The target is a polyketide cyclase from Brachybacterium.

Target sequence: MTAPRLQLVHPVDAPPAIVWEVLTDIAGTPQVLTGVERVELLTDGPYAEGTRWRETRTMLGRSATMELEVAETEPLHRTVIRSAVGKIGYRTVFTLRELVDGDTELRLENVADLPPRGGLRGLGDEVSGRIGLAASKPTMAQDLTDIAAAAARRAR

Starting antibody Fv, numbered sequentially along each chain: VH: QVQLQQPGAELVKPGTSMKLSCKASGYTFTDAVIHWVKQRPGQGLEWIGMIIPEFDRIKYNENFKSKATLTVDKSSSTAYMQFSSLTSEDSAVYYCVREIYNDEHNVYIMDYWGQGTTLTVSS VL: DIVLTQSPASLAVSLGQRATISCRASESLIYKGYDYLHWYQQKPGQPPKLLIFRASTLESGIPVRFSGSGSRTDFTLTINPVEADDVATYYCHQSRKSPRTFGSGTKLEIK

The predicted pose of the binder on its target:
């Protein structure tokens, strides 16, 4: 079953290398992303395919923890992060393209894979609501803004 | 057919401000960058700056930062350059120029120039 | 700023002969394996028209008698054979660094 796709684009005042550093510094995420309370790395070594972490977000007074994993990665160009809660999977694709001025176009695509039957009903209301809020357009737009701001600061 | 429509001529008095227009057609306006270039006889071509319409992202030649303001109106596919306080040194032909990503060669190229506006600043 | 020095400032060439126009950059124009030097033709009363991009790639619709060569700092536009329609001023342009800059131009005339 094909799930809805959300795509957002944000310019960043930094070259792709610096944007990549911000994107792949998982331990630094609480200092970059609004609403991320803490991060627990579950794997050792550098950012690579198979890197996993838990991310706790506080949104609208509620906390949720998700487990995330790097599914695919191409340094400086593209990285795919997946998460799952129960039987529902999400893929978040970040793509970096160099703009005409040497700075970066950062693209985020988010796709949810829903079970054919039951959908979010099988997860319970609290889990379903937290997944929906975390994958919401306002939340992902804020994440892009935060990444862009952090990369711009680092590039100065 | 790609077009960048510019007024042919403008005559203005020193000390006024003026807004030059560049109306694009024949392509998706937000797919390309718009540059502005000044040409005076004997001085060749000078790059004023560029704007990326999708993001309202602007870069200026330092020499023009206090003289020109670049904007776009995406709903009308029109780029603008506004002058602050014109002088006779601003008399020139002004071109808007499209720069677009060429997928075949994976490069940005300046592939189309408007016809230019001849600006005359005369007291 | 990157300075582009064109030579000669003008030249006169007989129909059917070769014209050679030089552009020298004050620093290398190489970025990620390519030279970001471009050539434009400007006929009287007209805007500039792209001929060649990235030193040697011919723009679609431009006759093959136009060619570009060179690398790093030294570049050449060659017109062979020269035709009457080629009477124009030719400019080199660099997109390697901001601010974008142009050569001073080379005026081609027919003898």
């Amino acid at each position: 079953m094909t799930a809805p796709r959300l795509q957002l684009v944000h310019p960043v005042d930094a070259p792709p290398a610096i944007v990549w550093e911000v994107l792949t510094d998982i331990a630094g995420t609480p200092q970059v992303l609004t609403g991320v309370e803490r991060v627990e790395l579950l794997t050792d070594g550098p950012y690579a395919e198979g890197t996993r972490w838990r991310e706790t977000r506080t949104m609208l007074g509620r906390s949720a923890t998700m487990e995330l994993e790097v599914a695919e990665t191409e340094p400086l160009h593209r990285t795919v992060i997946r998460s799952a809660v129960g039987k529902i999977g999400y893929r978040t694709v970040f793509t970096l393209r160099e703009l005409v001025d040497g700075d970066t176009e950062l693209r985020l695509e988010n796709v949810a894979d829903l079970p054919p039957r039951g959908g979010l009903r099988g997860l319970g209301d609290e889990v379903s609501g937290r997944i929906g809020l975390a994958a919401s357009k306002p939340t992902m737009a804020q994440d892009l803004t935060d990444i862009a701001a952090a990369a711009a600061r680092r590039a100065r | 057919q790609v077009q960048l429509q510019q007024p042919g001529a403008e005559l203005v008095k020193p000390g006024t401000s003026m807004k030059l227009s560049c109306k694009a057609s024949g392509y998706t306006f937000t797919d390309a960058v718009i540059h502005w270039v000044k040409q005076r006889p004997g001085q060749g071509l000078e790059w004023i700056g560029m704007i990326i319409p999708e993001f309202d992202r602007i870069k200026y030649n330092e020499n023009f930062k206090s003289k020109a303001t670049l904007t776009v109106d995406k709903s009308s596919s029109t780029a603008y350059m506004q002058f602050s306080s014109l002088t006779s040194e601003d008399s020139a032909v002004y071109y808007c120029v499209r720069e677009i990503y060429n997928d075949e060669h994976n490069v940005y190229i300046m592939d189309y120039w408007g016809q230019g506006t001849t600006l005359t600043v005369s007291s | 700023d990157i300075v582009l020095t064109q030579s000669p400032a003008s030249l006169a060439v007989s129909l059917g002969q070769r014209a050679t126009i030089s552009c020298r950059a004050s620093e290398s124009l190489i970025y990620k394996g390519y030279d970001y030097l471009h050539w434009y033709q400007q006929k009287p009363g007209q805007p500039p028209k792209l001929l060649i991009f990235r030193a040697s790639t011919l723009e679609s619709g431009i006759p093959v008698r136009f060619s570009g060569s060179g690398s790093r700092t030294d570049f050449t536009l060659t017109i062979n054979p020269v035709e009457a329609d080629d009477v124009a001023t030719y400019y080199c342009h660099q997109s390697r660094k901001s601010p974008r800059t142009f050569g001073s131009g080379t005026k081609l005339e027919i003898k």

Nothing here is measured in a lab: the structures are predicted, and each outcome is judged by a computed score.

## Step 1: VH 108 and VL 32

We begin with VH Tyr108Gly + VL Lys32Arg, a large predicted loss. In the starting design, VH Tyr108, in CDR-H3, hydrogen-bonds to the target's Arg97 and rests against its Leu99 and Val100. VL Lys32, in CDR-L1, forms a salt bridge with target Glu98. The variant cannot be placed reliably, so we can only infer that losing the ring matters more than exchanging one positive residue for another.

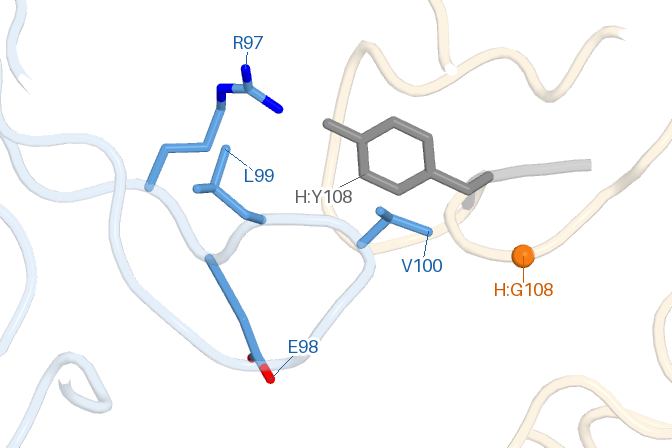
VH Tyr108Gly is laid onto the earlier pose, with the old side chain in gray, the new residue in orange and target residues Arg97 to Val100 in blue. The close-ups each come from a single predicted structure, whose polar contacts are dashed; only those that persist from model to model count as bonds in the text.

## Step 2: VH 108 and VL 32 again

VH Tyr108Asn + VL Lys32Thr is far inferior by the score, and gives no dependable pose. Asparagine can hydrogen-bond but lacks tyrosine's broad surface, and threonine has no charge to offer target Glu98. Either could be responsible.

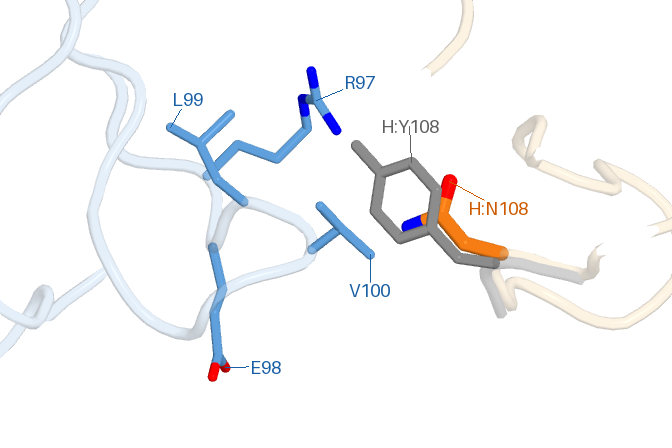
VH Tyr108Asn is overlaid on the earlier pose, beside target residues Arg97 to Val100.

## Step 3: VH 108 and VL 100

With VH Tyr108Val + VL Arg100Tyr, the antibody is predicted to bind much more weakly. VL Arg100, in CDR-L3, only grazes target Val100 beforehand, and the variant's placement is uncertain. Valine is hydrophobic, but may be too short to stand in for tyrosine, and its side chain cannot hydrogen-bond. The starting design remains the running best.

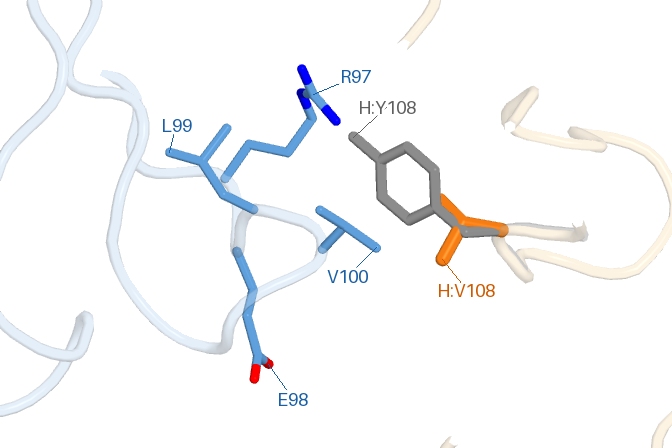
VH Tyr108Val is superimposed on the earlier pose, with target residues Arg97 to Val100.

## Step 4: VH 57 and VL 98

Next comes VH Arg57Lys + VL Ser98Phe, a predicted gain. At VH 57, in CDR-H2, lysine keeps arginine's salt bridges to the target's acidic cluster of Asp13, Asp101 and Asp103. It also touches target Leu99, as VH Phe55 now does. At VL 98, in CDR-L3, serine has no lasting contact, whereas phenylalanine lies against target Asp101. The extra packing plausibly helps, though we cannot divide the credit. Both swaps carry forward.

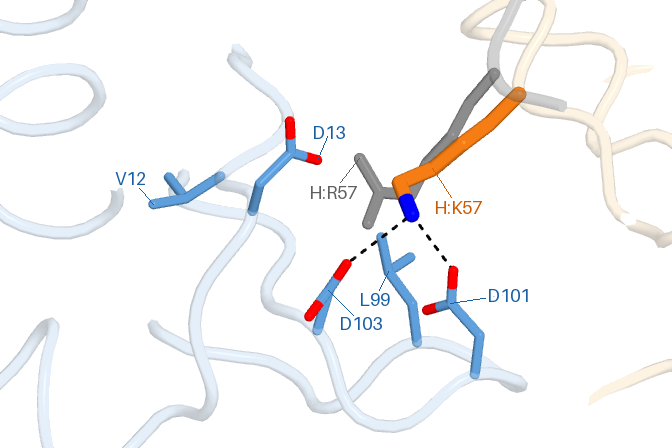
VH Arg57Lys appears with target Asp13, Leu99, Asp101 and Asp103.

## Step 5: VH 33 and VH 101

VH Val33Lys + VH Tyr101Phe is predicted to diminish binding sharply. In the running best, VH Val33, in CDR-H1, sits against target Val100, while VH Tyr101, in CDR-H3, has no consistent partner. No trustworthy pose emerges, but a likely problem is putting a long, charged side chain into a small hydrophobic contact.

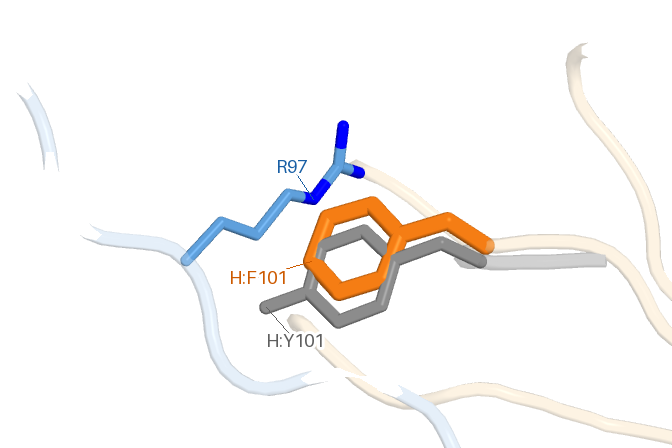
VH Tyr101Phe is laid onto the earlier pose near target Arg97.

## Step 6: VH 101 and VL 98

The pair VH Tyr101Phe + VL Phe98Ser is inferior by the score. Neither ring at VH 101 engages the target steadily, and restoring serine at VL 98 removes the packing on target Asp101. VH Lys59 gains a hydrogen bond to that aspartate's backbone, but VH Met50 loses target Val100 and VH Tyr108 loses target Leu99. This suggests that VL Phe98 is useful, and it stays.

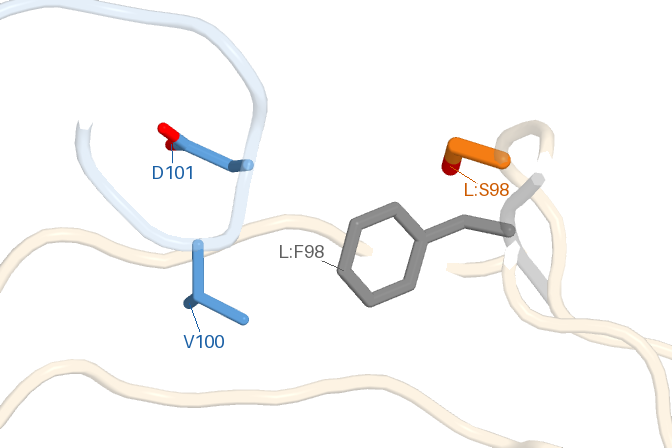
VL Phe98Ser is shown beside target Val100 and Asp101.

## Step 7: VL 31 and VL 100

VL Tyr31Phe + VL Arg100Ala brings a large predicted loss. VL Tyr31, in CDR-L1, both leans on target Glu98 and hydrogen-bonds to it. Phenylalanine lacks the hydroxyl for that bond, while alanine removes an arginine that merely brushes target Val100. The hydroxyl is a reasonable suspect, but with paired swaps and no reliable pose, that remains an inference.

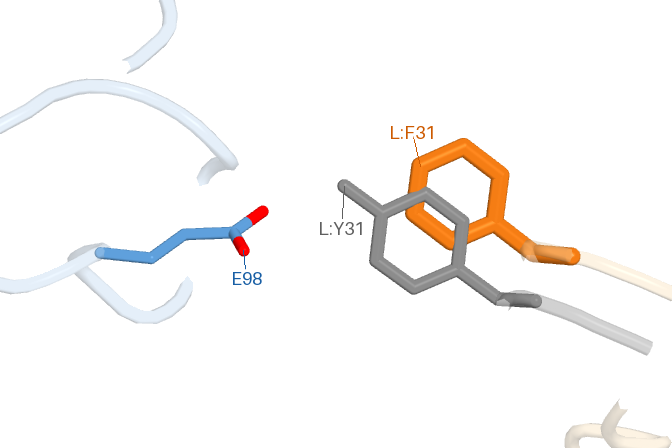
VL Tyr31Phe is drawn with target Glu98.

## Step 8: VH 54 and VH 101

Now take VH Glu54Lys + VH Tyr101Phe, which is predicted to boost binding. VH Glu54, in CDR-H2, holds a negative charge close to the target's Glu105. Lysine turns that repulsion into a salt bridge, although it lies near the target's positive Arg107. VH Phe101 makes only glancing contact with target Arg97, so the charge reversal is the likelier explanation. Both swaps join the running best.

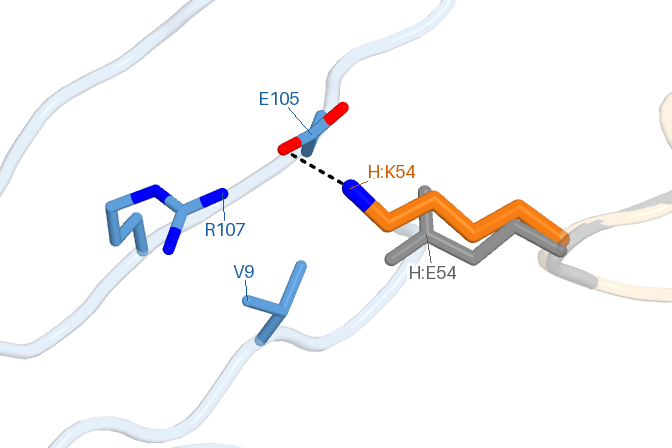
VH Glu54Lys appears among target Val9, Glu105 and Arg107.

## Step 9: VH 57 and VH 103

After VH Lys57Tyr + VH Asp103Glu, the design is predicted to bind far more weakly. VH Asp103, in CDR-H3, has no regular target contact to lose, but VH Lys57 pairs with the acidic cluster. The variant finds no convincing placement, probably because a neutral tyrosine cannot replace those salt bridges.

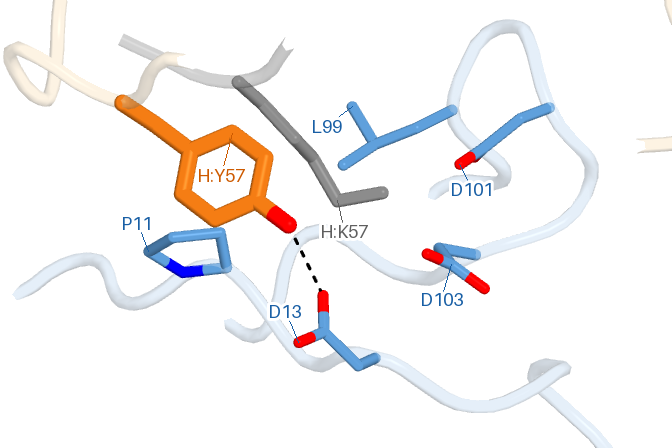
VH Lys57Tyr is shown with target Pro11, Asp13, Leu99, Asp101 and Asp103.

## Step 10: VH 53 and VL 36

VH Pro53Val + VL Tyr36Leu is superior by the score. Neither position, in CDR-H2 and CDR-L1 respectively, holds a steady contact with the target before or after, so the contacts do not explain the result. An effect on loop shape is possible. This variant becomes the running best.

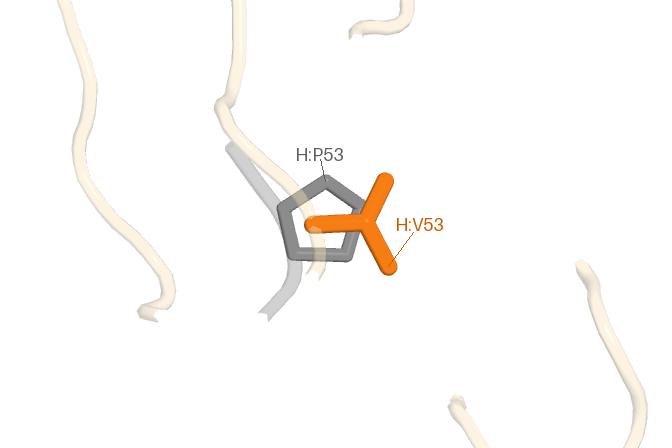
VH Pro53Val is shown with no target residue close enough to draw.

## Step 11: VH 52 and VH 108

For VH Ile52Leu + VH Tyr108Gly, the predicted loss is large. In the running best, VH Ile52, in CDR-H2, and VH Tyr108 both press against target Leu99 and Val100, and the tyrosine's hydrogen bond now goes to the backbone of target Glu98. Leucine keeps only Leu99, and glycine holds nothing. VH Lys57 picks up target Leu99, but VH Phe55 loses target His10. The grip on the hydrophobic center appears to loosen.

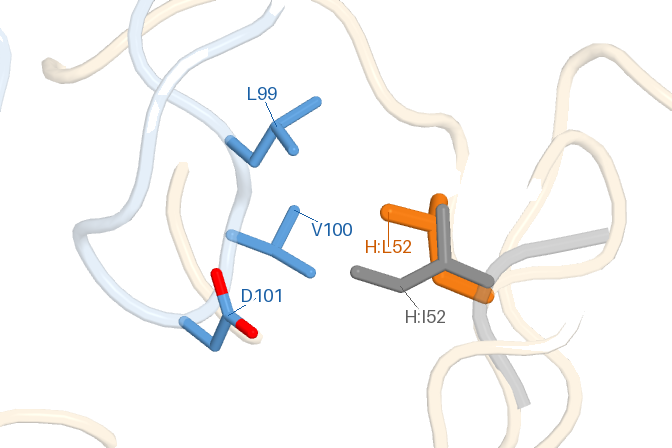
VH Ile52Leu is drawn beside target Leu99, Val100 and Asp101.

## Step 12: VH 52 and VL 98

VH Ile52Phe + VL Phe98His is predicted to diminish binding greatly. Phenylalanine at VH 52 also keeps target Leu99 and loses Val100, while histidine at VL 98 scarcely reaches target Asp101. VH Val33 comes off target Val100 too, and VH Tyr108 loses its hydrogen bond. New contacts, from VH Met50 to target Asp101 and VH Lys59 to target Asp103, do not compensate. Shape may matter at VH 52 as much as hydrophobicity.

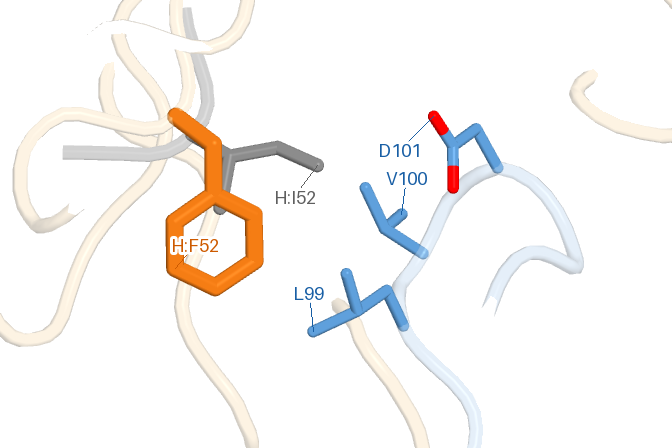
VH Ile52Phe appears with target Leu99, Val100 and Asp101.

## Step 13: VH 108 and VL 31

By the score, VH Tyr108Pro + VL Tyr31Phe is far inferior. Proline still meets target Val100, but gives up Leu99 and the bond to the Glu98 backbone. Phenylalanine at VL 31 loses its own hydrogen bond to Glu98 and hardly touches it. Elsewhere, VH Met50 and VH Ile52 gain target Asp101 and VH Lys57 settles against target Asp103, while VH Ile52 loses target Val100 and VH Phe55 loses target His10. Releasing Glu98 from both chains is probably costly.

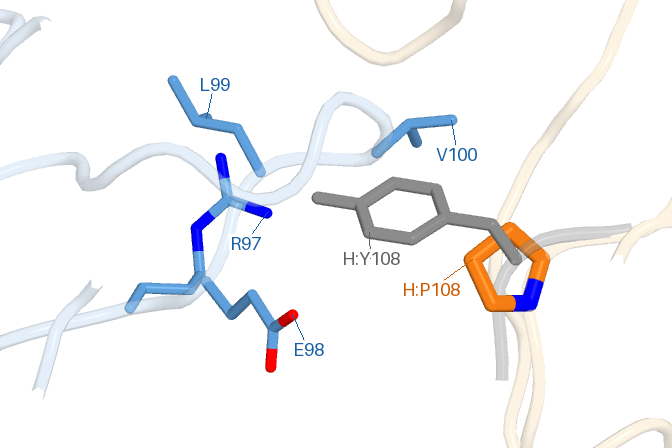
VH Tyr108Pro is shown alongside target residues Arg97 to Val100.

## Step 14: VH 55 and VH 57

With VH Phe55Leu + VH Lys57Arg, the antibody is predicted to bind more weakly. VH Phe55, in CDR-H2, spreads across the target's strand residues Val9, His10, Pro11, Leu99 and Glu105. The smaller leucine keeps all but His10, and arginine retains the salt bridges at VH 57. Reduced coverage may explain the result, though undoing the earlier lysine swap could contribute.

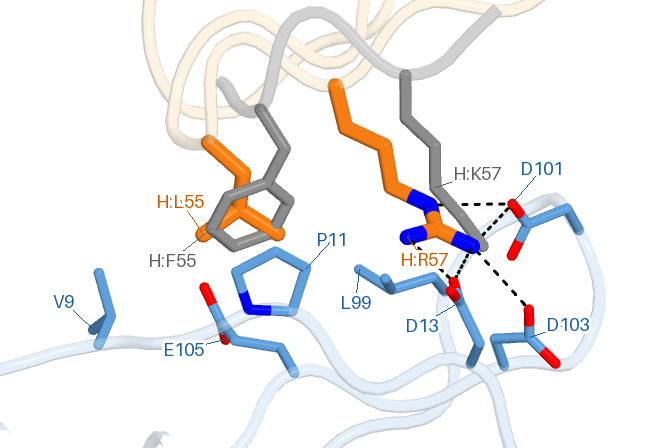
VH Phe55Leu + VH Lys57Arg is drawn with target Val9, Pro11, Asp13, Leu99, Asp101, Asp103 and Glu105.

## Step 15: VH 108 and VL 31 again

VH Tyr108Pro + VL Tyr31Leu gives a predicted loss. Proline again keeps only target Val100, leucine has no stable contact, and both hydrogen bonds to target Glu98 disappear. The surrounding contacts shift as in step 13. The loss is smaller with leucine at VL 31 than with phenylalanine, a difference the contacts do not explain.

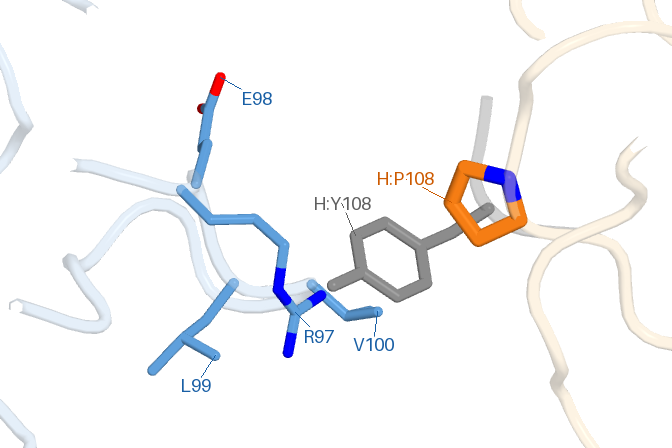
VH Tyr108Pro appears with target Arg97, Glu98, Leu99 and Val100.

## The design and its lessons

The overall best is the design from step 10: VH: QVQLQQPGAELVKPGTSMKLSCKASGYTFTDAVIHWVKQRPGQGLEWIGMIIVKFDKIKYNENFKSKATLTVDKSSSTAYMQFSSLTSEDSAVYYCVREIFNDEHNVYIMDYWGQGTTLTVSS VL: DIVLTQSPASLAVSLGQRATISCRASESLIYKGYDLLHWYQQKPGQPPKLLIFRASTLESGIPVRFSGSGSRTDFTLTINPVEADDVATYYCHQSRKFPRTFGSGTKLEIK

It carries VH Pro53Val + VH Glu54Lys + VH Arg57Lys + VH Tyr101Phe + VL Tyr36Leu + VL Ser98Phe. It is far superior to the start by the score, and its interface is predicted with confidence.

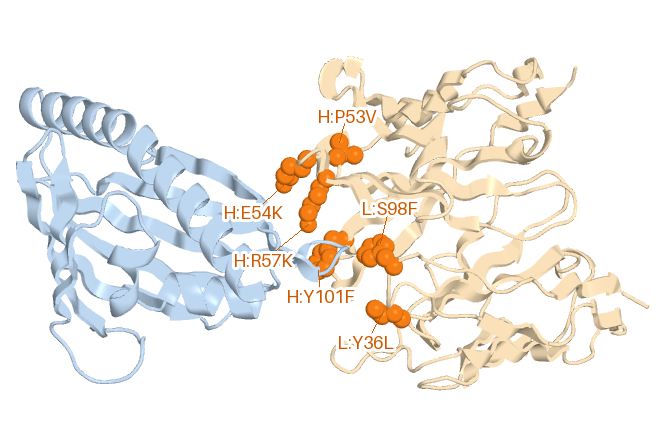
The whole final complex shows the target in pale blue, the binder in pale orange and the side chains that differ from the start as orange spheres.

So what does this target want? The predictions favor a close hydrophobic fit around its Leu99 and Val100, supplied by VH Val33, Met50, Ile52 and Tyr108. They favor aromatic rings alongside, with VH Phe55 over the target's strands and VL Phe98 against its Asp101. Around this center, they favor positive charges facing acidic residues: VH Lys57 at the aspartate cluster, VH Lys54 at target Glu105 and VL Lys32 at target Glu98. That glutamate also takes hydrogen bonds from the tyrosines at VL 31 and VH 108.

Because the swaps come in pairs, advice on any single position is an inference. Still, the predictions argue against replacing either tyrosine, reshaping VH Ile52 or shrinking the phenylalanines at VH 55 and VL 98. They also argue against a positive charge at VH 33, a negative one at VH 54 and the loss of the charge at VH 57.